Scientist: The target is called Secreted protein: MTCRLAKWRVRLHVERTRHVDCSAPDPSGALDDAYEYDIYRFVDGERCLIARSYIDTPREAHFLSMEIAGKSRLLKDADLLDPLWLFAQAQLRREGKLQLCWLSGRDNGYEPVPADSTSLE

The starting antibody Fv, numbered sequentially along each chain, is: VH: EVQLVQSGAEVKKPGSSVKVSCKASGYTLSDYGISWVRQAPGQGLEWMGVINLSFGITNYAQKFQGRVTITADESTSTAYMELSSLRSEDTAVYYCARGLYHSFIALGYWGQGTLVTVSS VL: NFMLTQPHSVSESPGKTVTISCTRSSGKIERHGAQWYQQRPGSAPTTVIYEDSFRPSGVPDRFSGSIDSSSNSASLTISGLKTEDEADYYCQSVARYVIYLVFGGGTKLTVL

Folding the sequences together gives this model.
Amino acid sequence: MTCRLAKWRVRLHVERTRHVDCSAPDPSGALDDAYEYDIYRFVDGERCLIARSYIDTPREAHFLSMEIAGKSRLLKDADLLDPLWLFAQAQLRREGKLQLCWLSGRDNGYEPVPADSTSLE
Amino acid sequence: EVQLVQSGAEVKKPGSSVKVSCKASGYTLSDYGISWVRQAPGQGLEWMGVINLSFGITNYAQKFQGRVTITADESTSTAYMELSSLRSEDTAVYYCARGLYHSFIALGYWGQGTLVTVSS
Amino acid sequence: NFMLTQPHSVSESPGKTVTISCTRSSGKIERHGAQWYQQRPGSAPTTVIYEDSFRPSGVPDRFSGSIDSSSNSASLTISGLKTEDEADYYCQSVARYVIYLVFGGGTKLTVL
């Protein structure tokens, strides 16, 4: 058995953290609702692509922002061609996150990540 | 320490080809994109194309499509740019440049340049 | 398919501040990003700004970059000008849907 493609991969990495957010207490004393989700940080040096996946929608993930040297910025159209983005997309799909969207800053919302982001001329 | 060291100057006749090398050290060649950028005398920078082996990316500026070939040899840590059917307007300094990150959108490390003179 | 337009030259005195503009002809510049390169005579370019406003390690903080959405332009600002800042400066951005880098025409900065 030969090891194919053992030569390597781009040395990008992912950090995943689990979070629980509770709603603010209301005046009636009702119990807080909790939202549980994972934050994914896909790291390339000083740059970090951020995605989130809620536990109750396990097939979805949303790309939220880029952090550069600790400072957050909105996602840009150019980011979709970035090797860091391609790595992140592959990692999320490997975990079963097949419904991918990104916060584009257009029209107050999310846009679907293209299913095939090969080079276009 | 990342370094890109290019091959020496060349004098070529119109209609011939040139192959410029760019030897990388201080990192693994296939991990990053290598762009080729040229600069004609007294002119600005002009992007020619990019290769990134790890992502299977090779792409050329439309102006050079069909005349340029960009390759890389991991075993020697060397990238190459070959330009064929040379004309006098191809006289320029040719630079290789590595992406600042694994991304190739921002160039971070530049070779010293290779002067290619095409004279009739 | 777009162009980046820079002024051909700018000049300013040592210690003063200069701003070099870079206007994108089509597509929103904030959606594509901007990089800035310095090229001293006889030398290869070096990167002074990436991702609109960030400096690579070793670039002095008197170099800053910004985006103006209303004019569809990027700017490089150099404060506290030094004679060693005399160089050509190029902006660069990327195409909308293809892997394609475009440079501006370059700006010669003279420090008088």

Every structure and outcome here is a computed prediction, not a measurement.

In the first trial, is heavy H102S + light H32L tolerated without loss of affinity?

Colleague: Yes, and predicted affinity even improves, making this the incumbent, the design to build on. Heavy Ser102 gives up histidine's packing against target Val10, Leu12 and Asp44, but keeps the backbone hydrogen bond to Asp44 and adds another through its hydroxyl. Light 32 only grazes the target either way. Neither replacement can take sole credit.

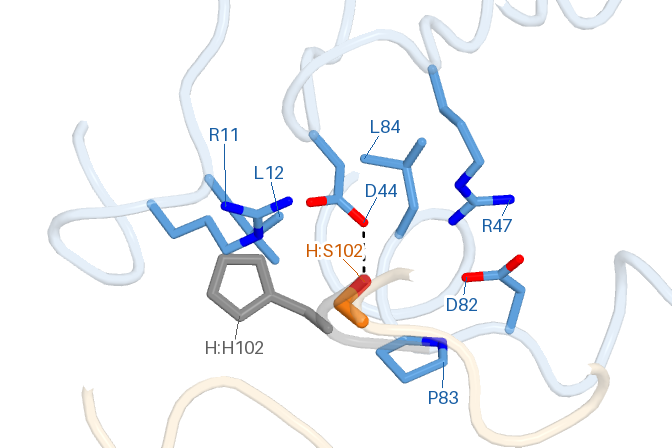
Heavy H102S near target Leu12, Asp44 and Arg47, with the old side chain gray, the new orange and target residues blue. Only one of the repeated predictions is pictured each time, with dashes for its possible hydrogen bonds; the discussion ignores those that don't recur across predictions.

Scientist: Is binding lost with heavy I105H + A106D?

Colleague: No, predicted binding is gained, and both replacements carry forward. Heavy His105 rests against target Ala78 as isoleucine does, but its polar ring also hydrogen-bonds to that backbone and reaches Asp82. Heavy 106 has no stable target contact before or after, though it could contribute indirectly.

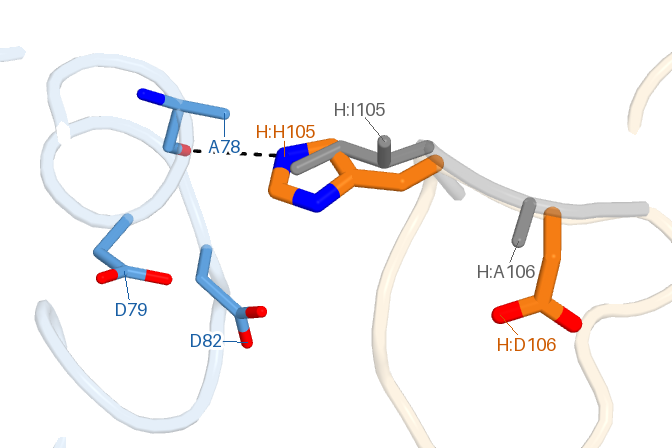
Heavy I105H + A106D with target Ala78, Asp79 and Asp82.

Scientist: Can heavy I57Y + light I99M be regarded as beneficial for engaging the target?

Colleague: No, it is predicted to be strongly detrimental. Heavy 57 loses a faint touch on target Leu86, while light 99 stays against target Leu81. Heavy Phe55 and Phe104 lose target Phe87 and Pro83 respectively, so the new shapes may disturb nearby hydrophobic packing.

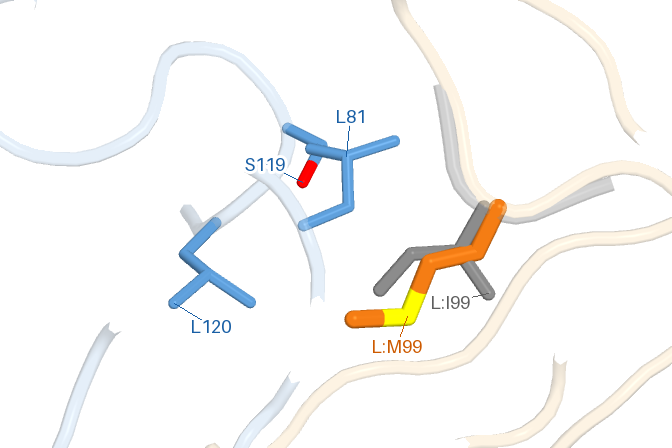
Light I99M with target Leu81, Ser119 and Leu120.

Scientist: Rate heavy Y27F + light R31E: helps, hurts, or neutral?

Colleague: It hurts predicted binding badly. Light Arg31 forms a salt bridge with target Asp77 and a hydrogen bond to the target's Ser104 backbone. Glutamate loses both and puts negative charge beside Asp77, which a new bridge to target Arg106 may not offset. Heavy 27 loses only a glancing contact with target Trp8.

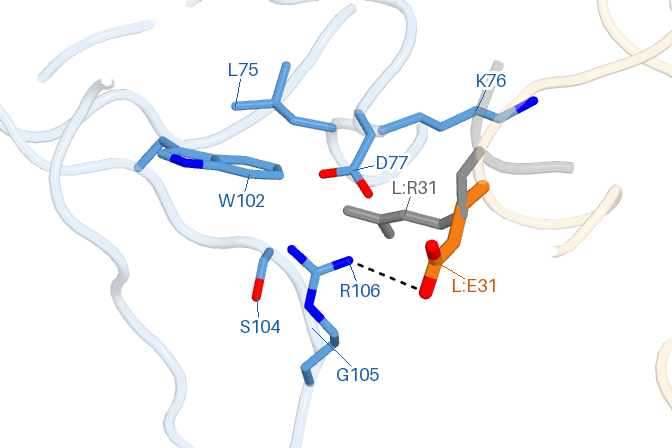
Light R31E with target Asp77, Ser104 and Arg106.

Scientist: Is heavy T28K + Y101R tolerated without loss of affinity?

Colleague: No, predicted affinity is lost. Heavy Tyr101 lies along target Asp44 through Arg47, whereas arginine packs against only Asp44 and forms a salt bridge with Glu46. A broad ring may suit that stretch better, but heavy 28 also loses its contact with target Arg9.

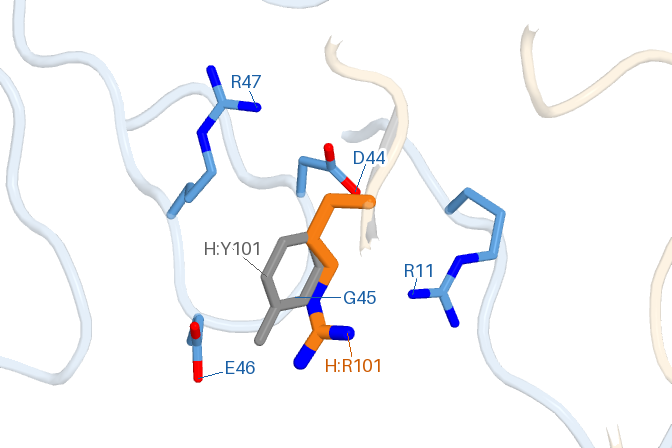
Heavy Y101R with target Asp44 through Arg47.

Scientist: Is binding lost with light R31Q + E51D?

Colleague: No, predicted binding is preserved, and the incumbent stays. Light Gln31 loses the salt bridge to target Asp77, but retains packing on Lys76 and Asp77 and backbone bonds to Asp77 and Ala78, and hydrogen-bonds to target Arg106. Light Asp51, though shorter than glutamate, maintains the bridges to target Arg73 and Lys76.

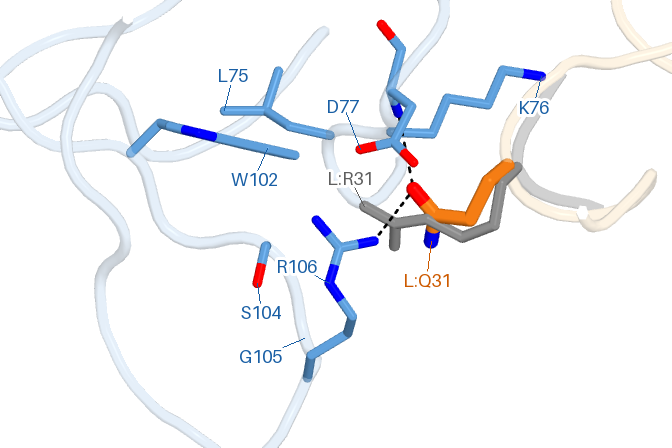
Light R31Q with target Lys76, Asp77 and Arg106.

Scientist: Is heavy Y32F + light Y50W + light D52S beneficial for engagement?

Colleague: No, it is predicted to be inconsequential and is set aside. The larger light Trp50 settles against target Arg47 and Ile68, where tyrosine only brushes Ile68. Light 52 loses its salt bridge to target Lys76, and heavy 32 its hydrogen bond to the target's Val10 backbone. Gains and losses may cancel.

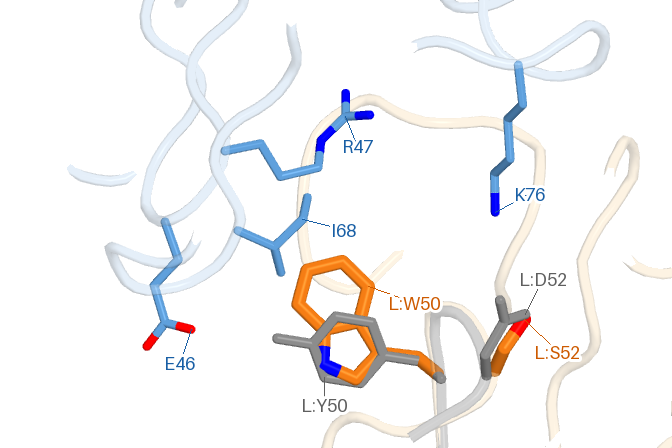
Light Y50W + D52S with target Arg47, Ile68 and Lys76.

Scientist: Does heavy S103I + light R31P help, hurt, or do neither?

Colleague: It hurts severely in the prediction, and no reliable bound arrangement emerges. Isoleucine lacks the hydroxyl that links heavy Ser103 to target Asp82. Proline lacks an amide hydrogen and could disrupt the backbone pairing of light 31 with target Asp77 and Ala78. Either might be responsible.

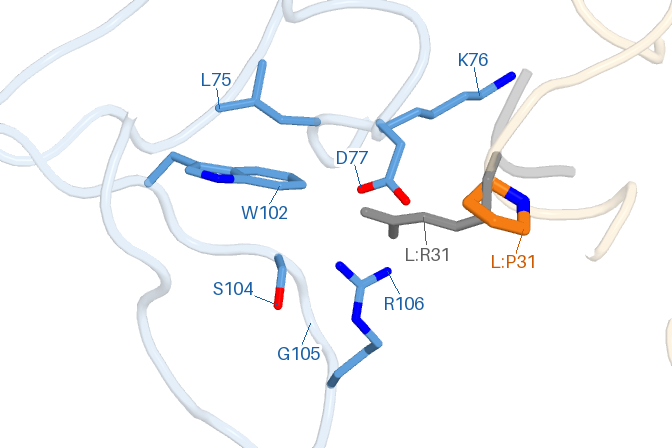
Light R31P with target Lys76, Asp77 and Ser104.

Scientist: Is heavy Y101W + S102H tolerated without loss of affinity?

Colleague: Yes, computed affinity even rises, giving a new incumbent. Heavy Trp101 covers target Asp44, Gly45 and Glu46, though both replaced positions lose contact with Arg47. The restored heavy His102 packs against target Val10, Leu12 and Asp44 while keeping both hydrogen bonds to Asp44. The two rings may fill this surface better together.

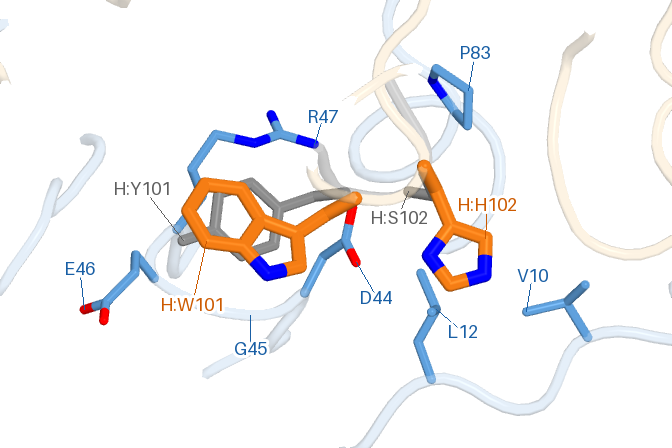
Heavy Y101W + S102H with target Val10, Leu12 and Asp44 through Arg47.

Scientist: Is binding lost with heavy Y27R + Y32F + F104L?

Colleague: No, modelled binding strengthens, and this becomes the incumbent. Heavy Leu104 keeps phenylalanine's hydrophobic contact with target Pro83, while heavy 27 and 32 have no lasting contacts before or after. Elsewhere, heavy Phe55 gains target Leu12 and heavy His102 gains target Arg11. The replacements' own contacts don't explain the improvement.

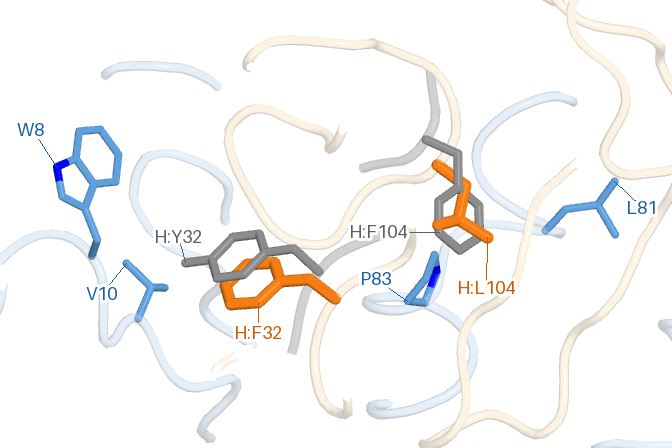
Heavy Y32F + F104L with target Trp8, Val10, Leu81 and Pro83.

Scientist: Can heavy N52W + light R31N + light F54R be regarded as beneficial?

Colleague: No, it is computed to be highly detrimental, and the antibody's placement becomes uncertain. Tryptophan adds bulk where heavy Asn52 skims target Pro83. Asparagine lacks the reach and charge of light Arg31, and arginine puts charge where light Phe54 lies against target Ile68, Ala69 and Lys71. Any of these could contribute.

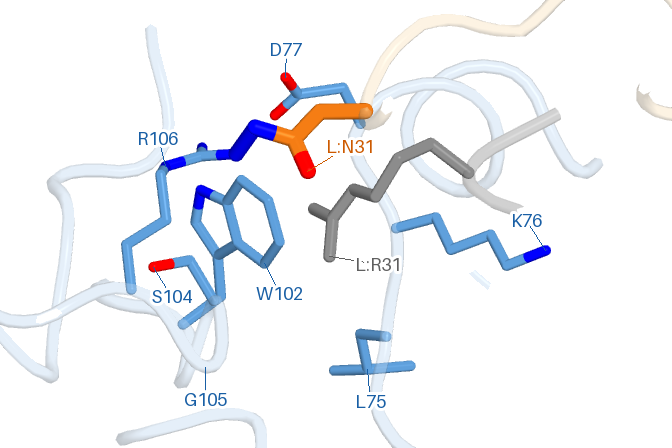
Light R31N with target Leu75, Asp77 and Ser104.

Scientist: Rate heavy L100Y + Y109K: helps, hurts, or neutral?

Colleague: It hurts predicted binding. Neither original residue holds the target, and of the new pair only heavy Tyr100 grazes it, at Asp44 and Arg47. Heavy Asp106 gains a salt bridge to target Arg47, but heavy Trp101 loses target Glu46 and heavy Ser103 its bond to target Asp82, suggesting an unfavorable loop shift.

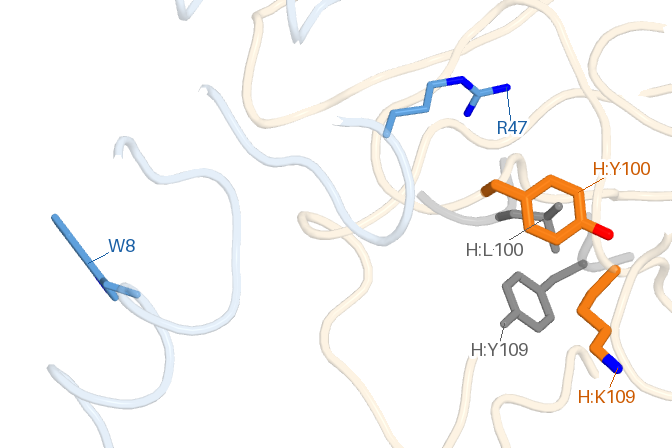
Heavy L100Y + Y109K with target Trp8 and Arg47.

Scientist: Is heavy H105L + light Y97G tolerated?

Colleague: Yes, with predicted affinity about unchanged, so the incumbent stands. Heavy Leu105 still sits against target Ala78, but loses histidine's hydrogen bond there and its contact with target Asp82, so those extras appear dispensable here. Light 97 hardly meets target Leu81 in either form.

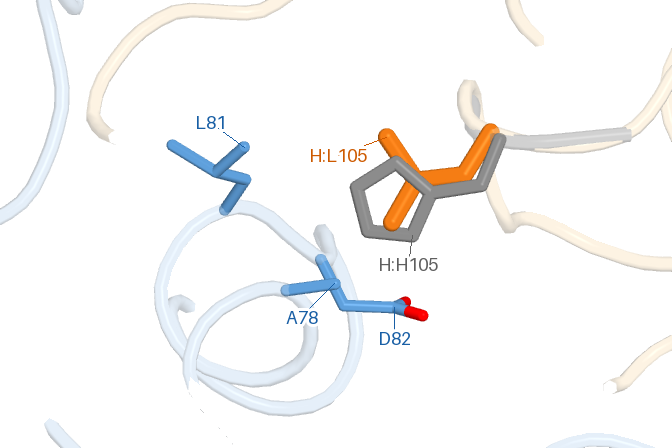
Heavy H105L with target Ala78, Leu81 and Asp82.

Scientist: Is binding lost with heavy S103E + light R31E?

Colleague: Yes, predicted binding declines sharply. Heavy Glu103 trades serine's hydrogen bond to target Asp82 for a salt bridge to target Arg47, but sits near target Asp44. Light Glu31 again bridges to target Arg106 while facing Asp77. Repulsion at either acidic patch may outweigh the new bridges, and heavy His105 also loses target Ala78.

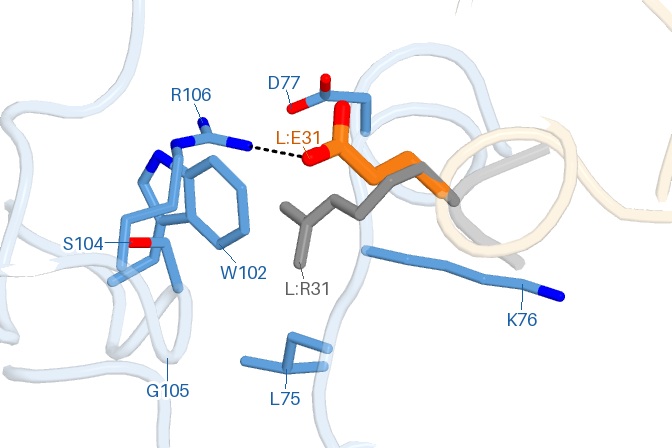
Light R31E with target Lys76, Asp77 and Arg106.

Scientist: Is heavy W101Y + H102S + H105F beneficial for engagement?

Colleague: No, it is predicted to be detrimental. Heavy Tyr101 covers target Asp44 through Arg47, but heavy Ser102 gives up packing against target Arg11, Leu12 and Asp44. Heavy Phe105 adds target Leu81 while losing the hydrogen bond to Ala78, and heavy Ser103 releases target Asp82. The smaller residue at 102 is a plausible cause, though not isolated.

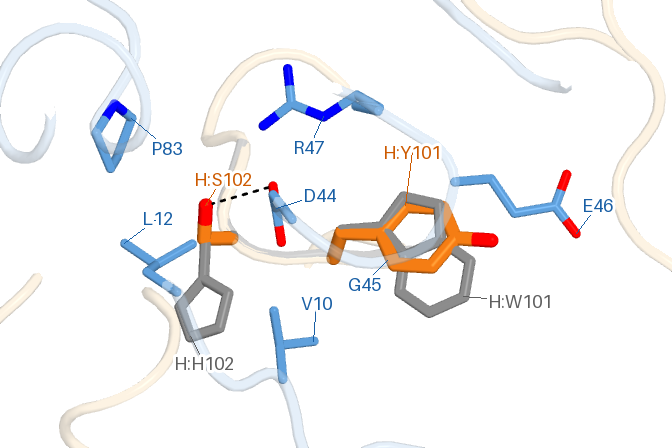
Heavy W101Y + H102S with target Leu12 and Asp44 through Arg47.

Scientist: Does light R31Y + Y97T help, hurt, or do neither?

Colleague: It hurts modelled binding. Light Tyr31 keeps the backbone pairing, but loses arginine's salt bridge to target Asp77 and its hydrogen bonds to the target's Leu75 and Ser104 backbones. Light Thr97 gains a backbone bond with target Leu120, apparently too little to compensate.

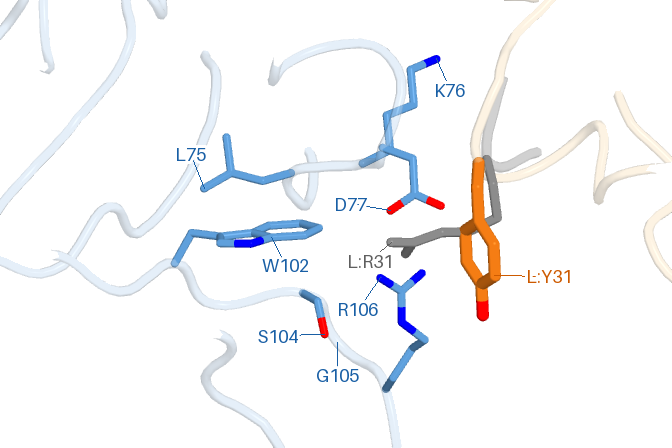
Light R31Y with target Leu75, Asp77 and Ser104.

Scientist: Is heavy H105L + light R96S tolerated without loss of affinity?

Colleague: Yes, expected affinity is about the same, and the incumbent remains. Heavy Leu105 again keeps only the packing on target Ala78. Light 96 loses its salt bridge to target Asp77, but also removes a positive charge near target Arg106, which may balance the loss.

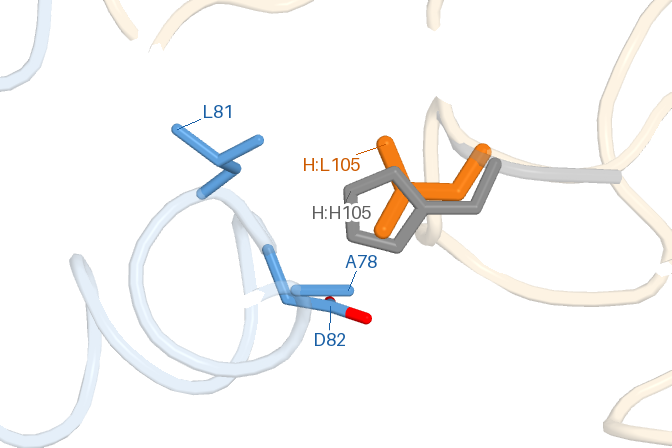
Heavy H105L beside target Ala78, Leu81 and Asp82.

Scientist: Which design ranks best overall?

Colleague: The incumbent from the tenth trial, predicted to bind far better than the start, with a confidently modelled interface. It carries heavy Y27R + Y32F + Y101W + F104L + I105H + A106D and light H32L: VH: EVQLVQSGAEVKKPGSSVKVSCKASGRTLSDFGISWVRQAPGQGLEWMGVINLSFGITNYAQKFQGRVTITADESTSTAYMELSSLRSEDTAVYYCARGLWHSLHDLGYWGQGTLVTVSS VL: NFMLTQPHSVSESPGKTVTISCTRSSGKIERLGAQWYQQRPGSAPTTVIYEDSFRPSGVPDRFSGSIDSSSNSASLTISGLKTEDEADYYCQSVARYVIYLVFGGGTKLTVL

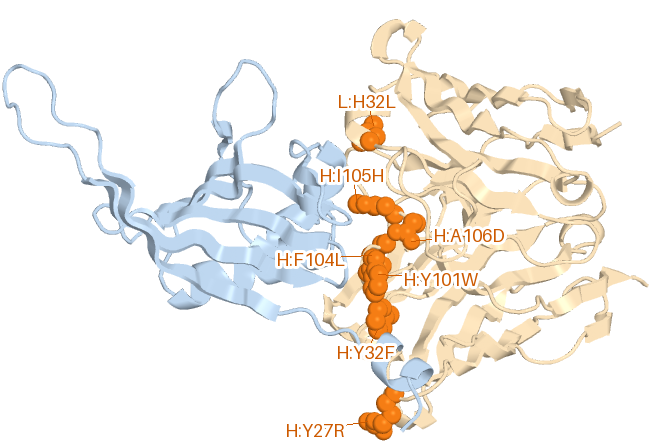
The whole final complex, target pale blue and binder pale orange, with side chains that differ from the start as orange spheres.

Scientist: What does this target want from a binder?

Colleague: The replacements come in groups, so individual preferences are inferences. On the heavy chain, the predictions favor an aromatic ring at 101 along target Gly45 to Arg47, preferably tryptophan paired with His102, which hydrogen-bonds to target Asp44. They favor small, polar Ser103 facing target Asp82, and hydrophobic Leu104 and Phe55 around target Pro83. Either histidine or leucine at heavy 105 can cover target Ala78.

On the light chain, they favor a long hydrogen-bond donor at 31 beside target Asp77, meaning arginine, or glutamine as tried with Asp51. The best design also keeps an acid at light 51 for target Arg73 and Lys76, light Phe54 against target Ile68, and light Ile99 against target Leu81.

They disfavor combinations that put glutamate, proline, asparagine or tyrosine at light 31, isoleucine or glutamate at heavy 103, or arginine at heavy 101, as well as heavy I57Y + light I99M and heavy L100Y + Y109K. Acidic and basic residues sit close together on this target, so avoid buying a salt bridge at the cost of packing or of placing like charges side by side.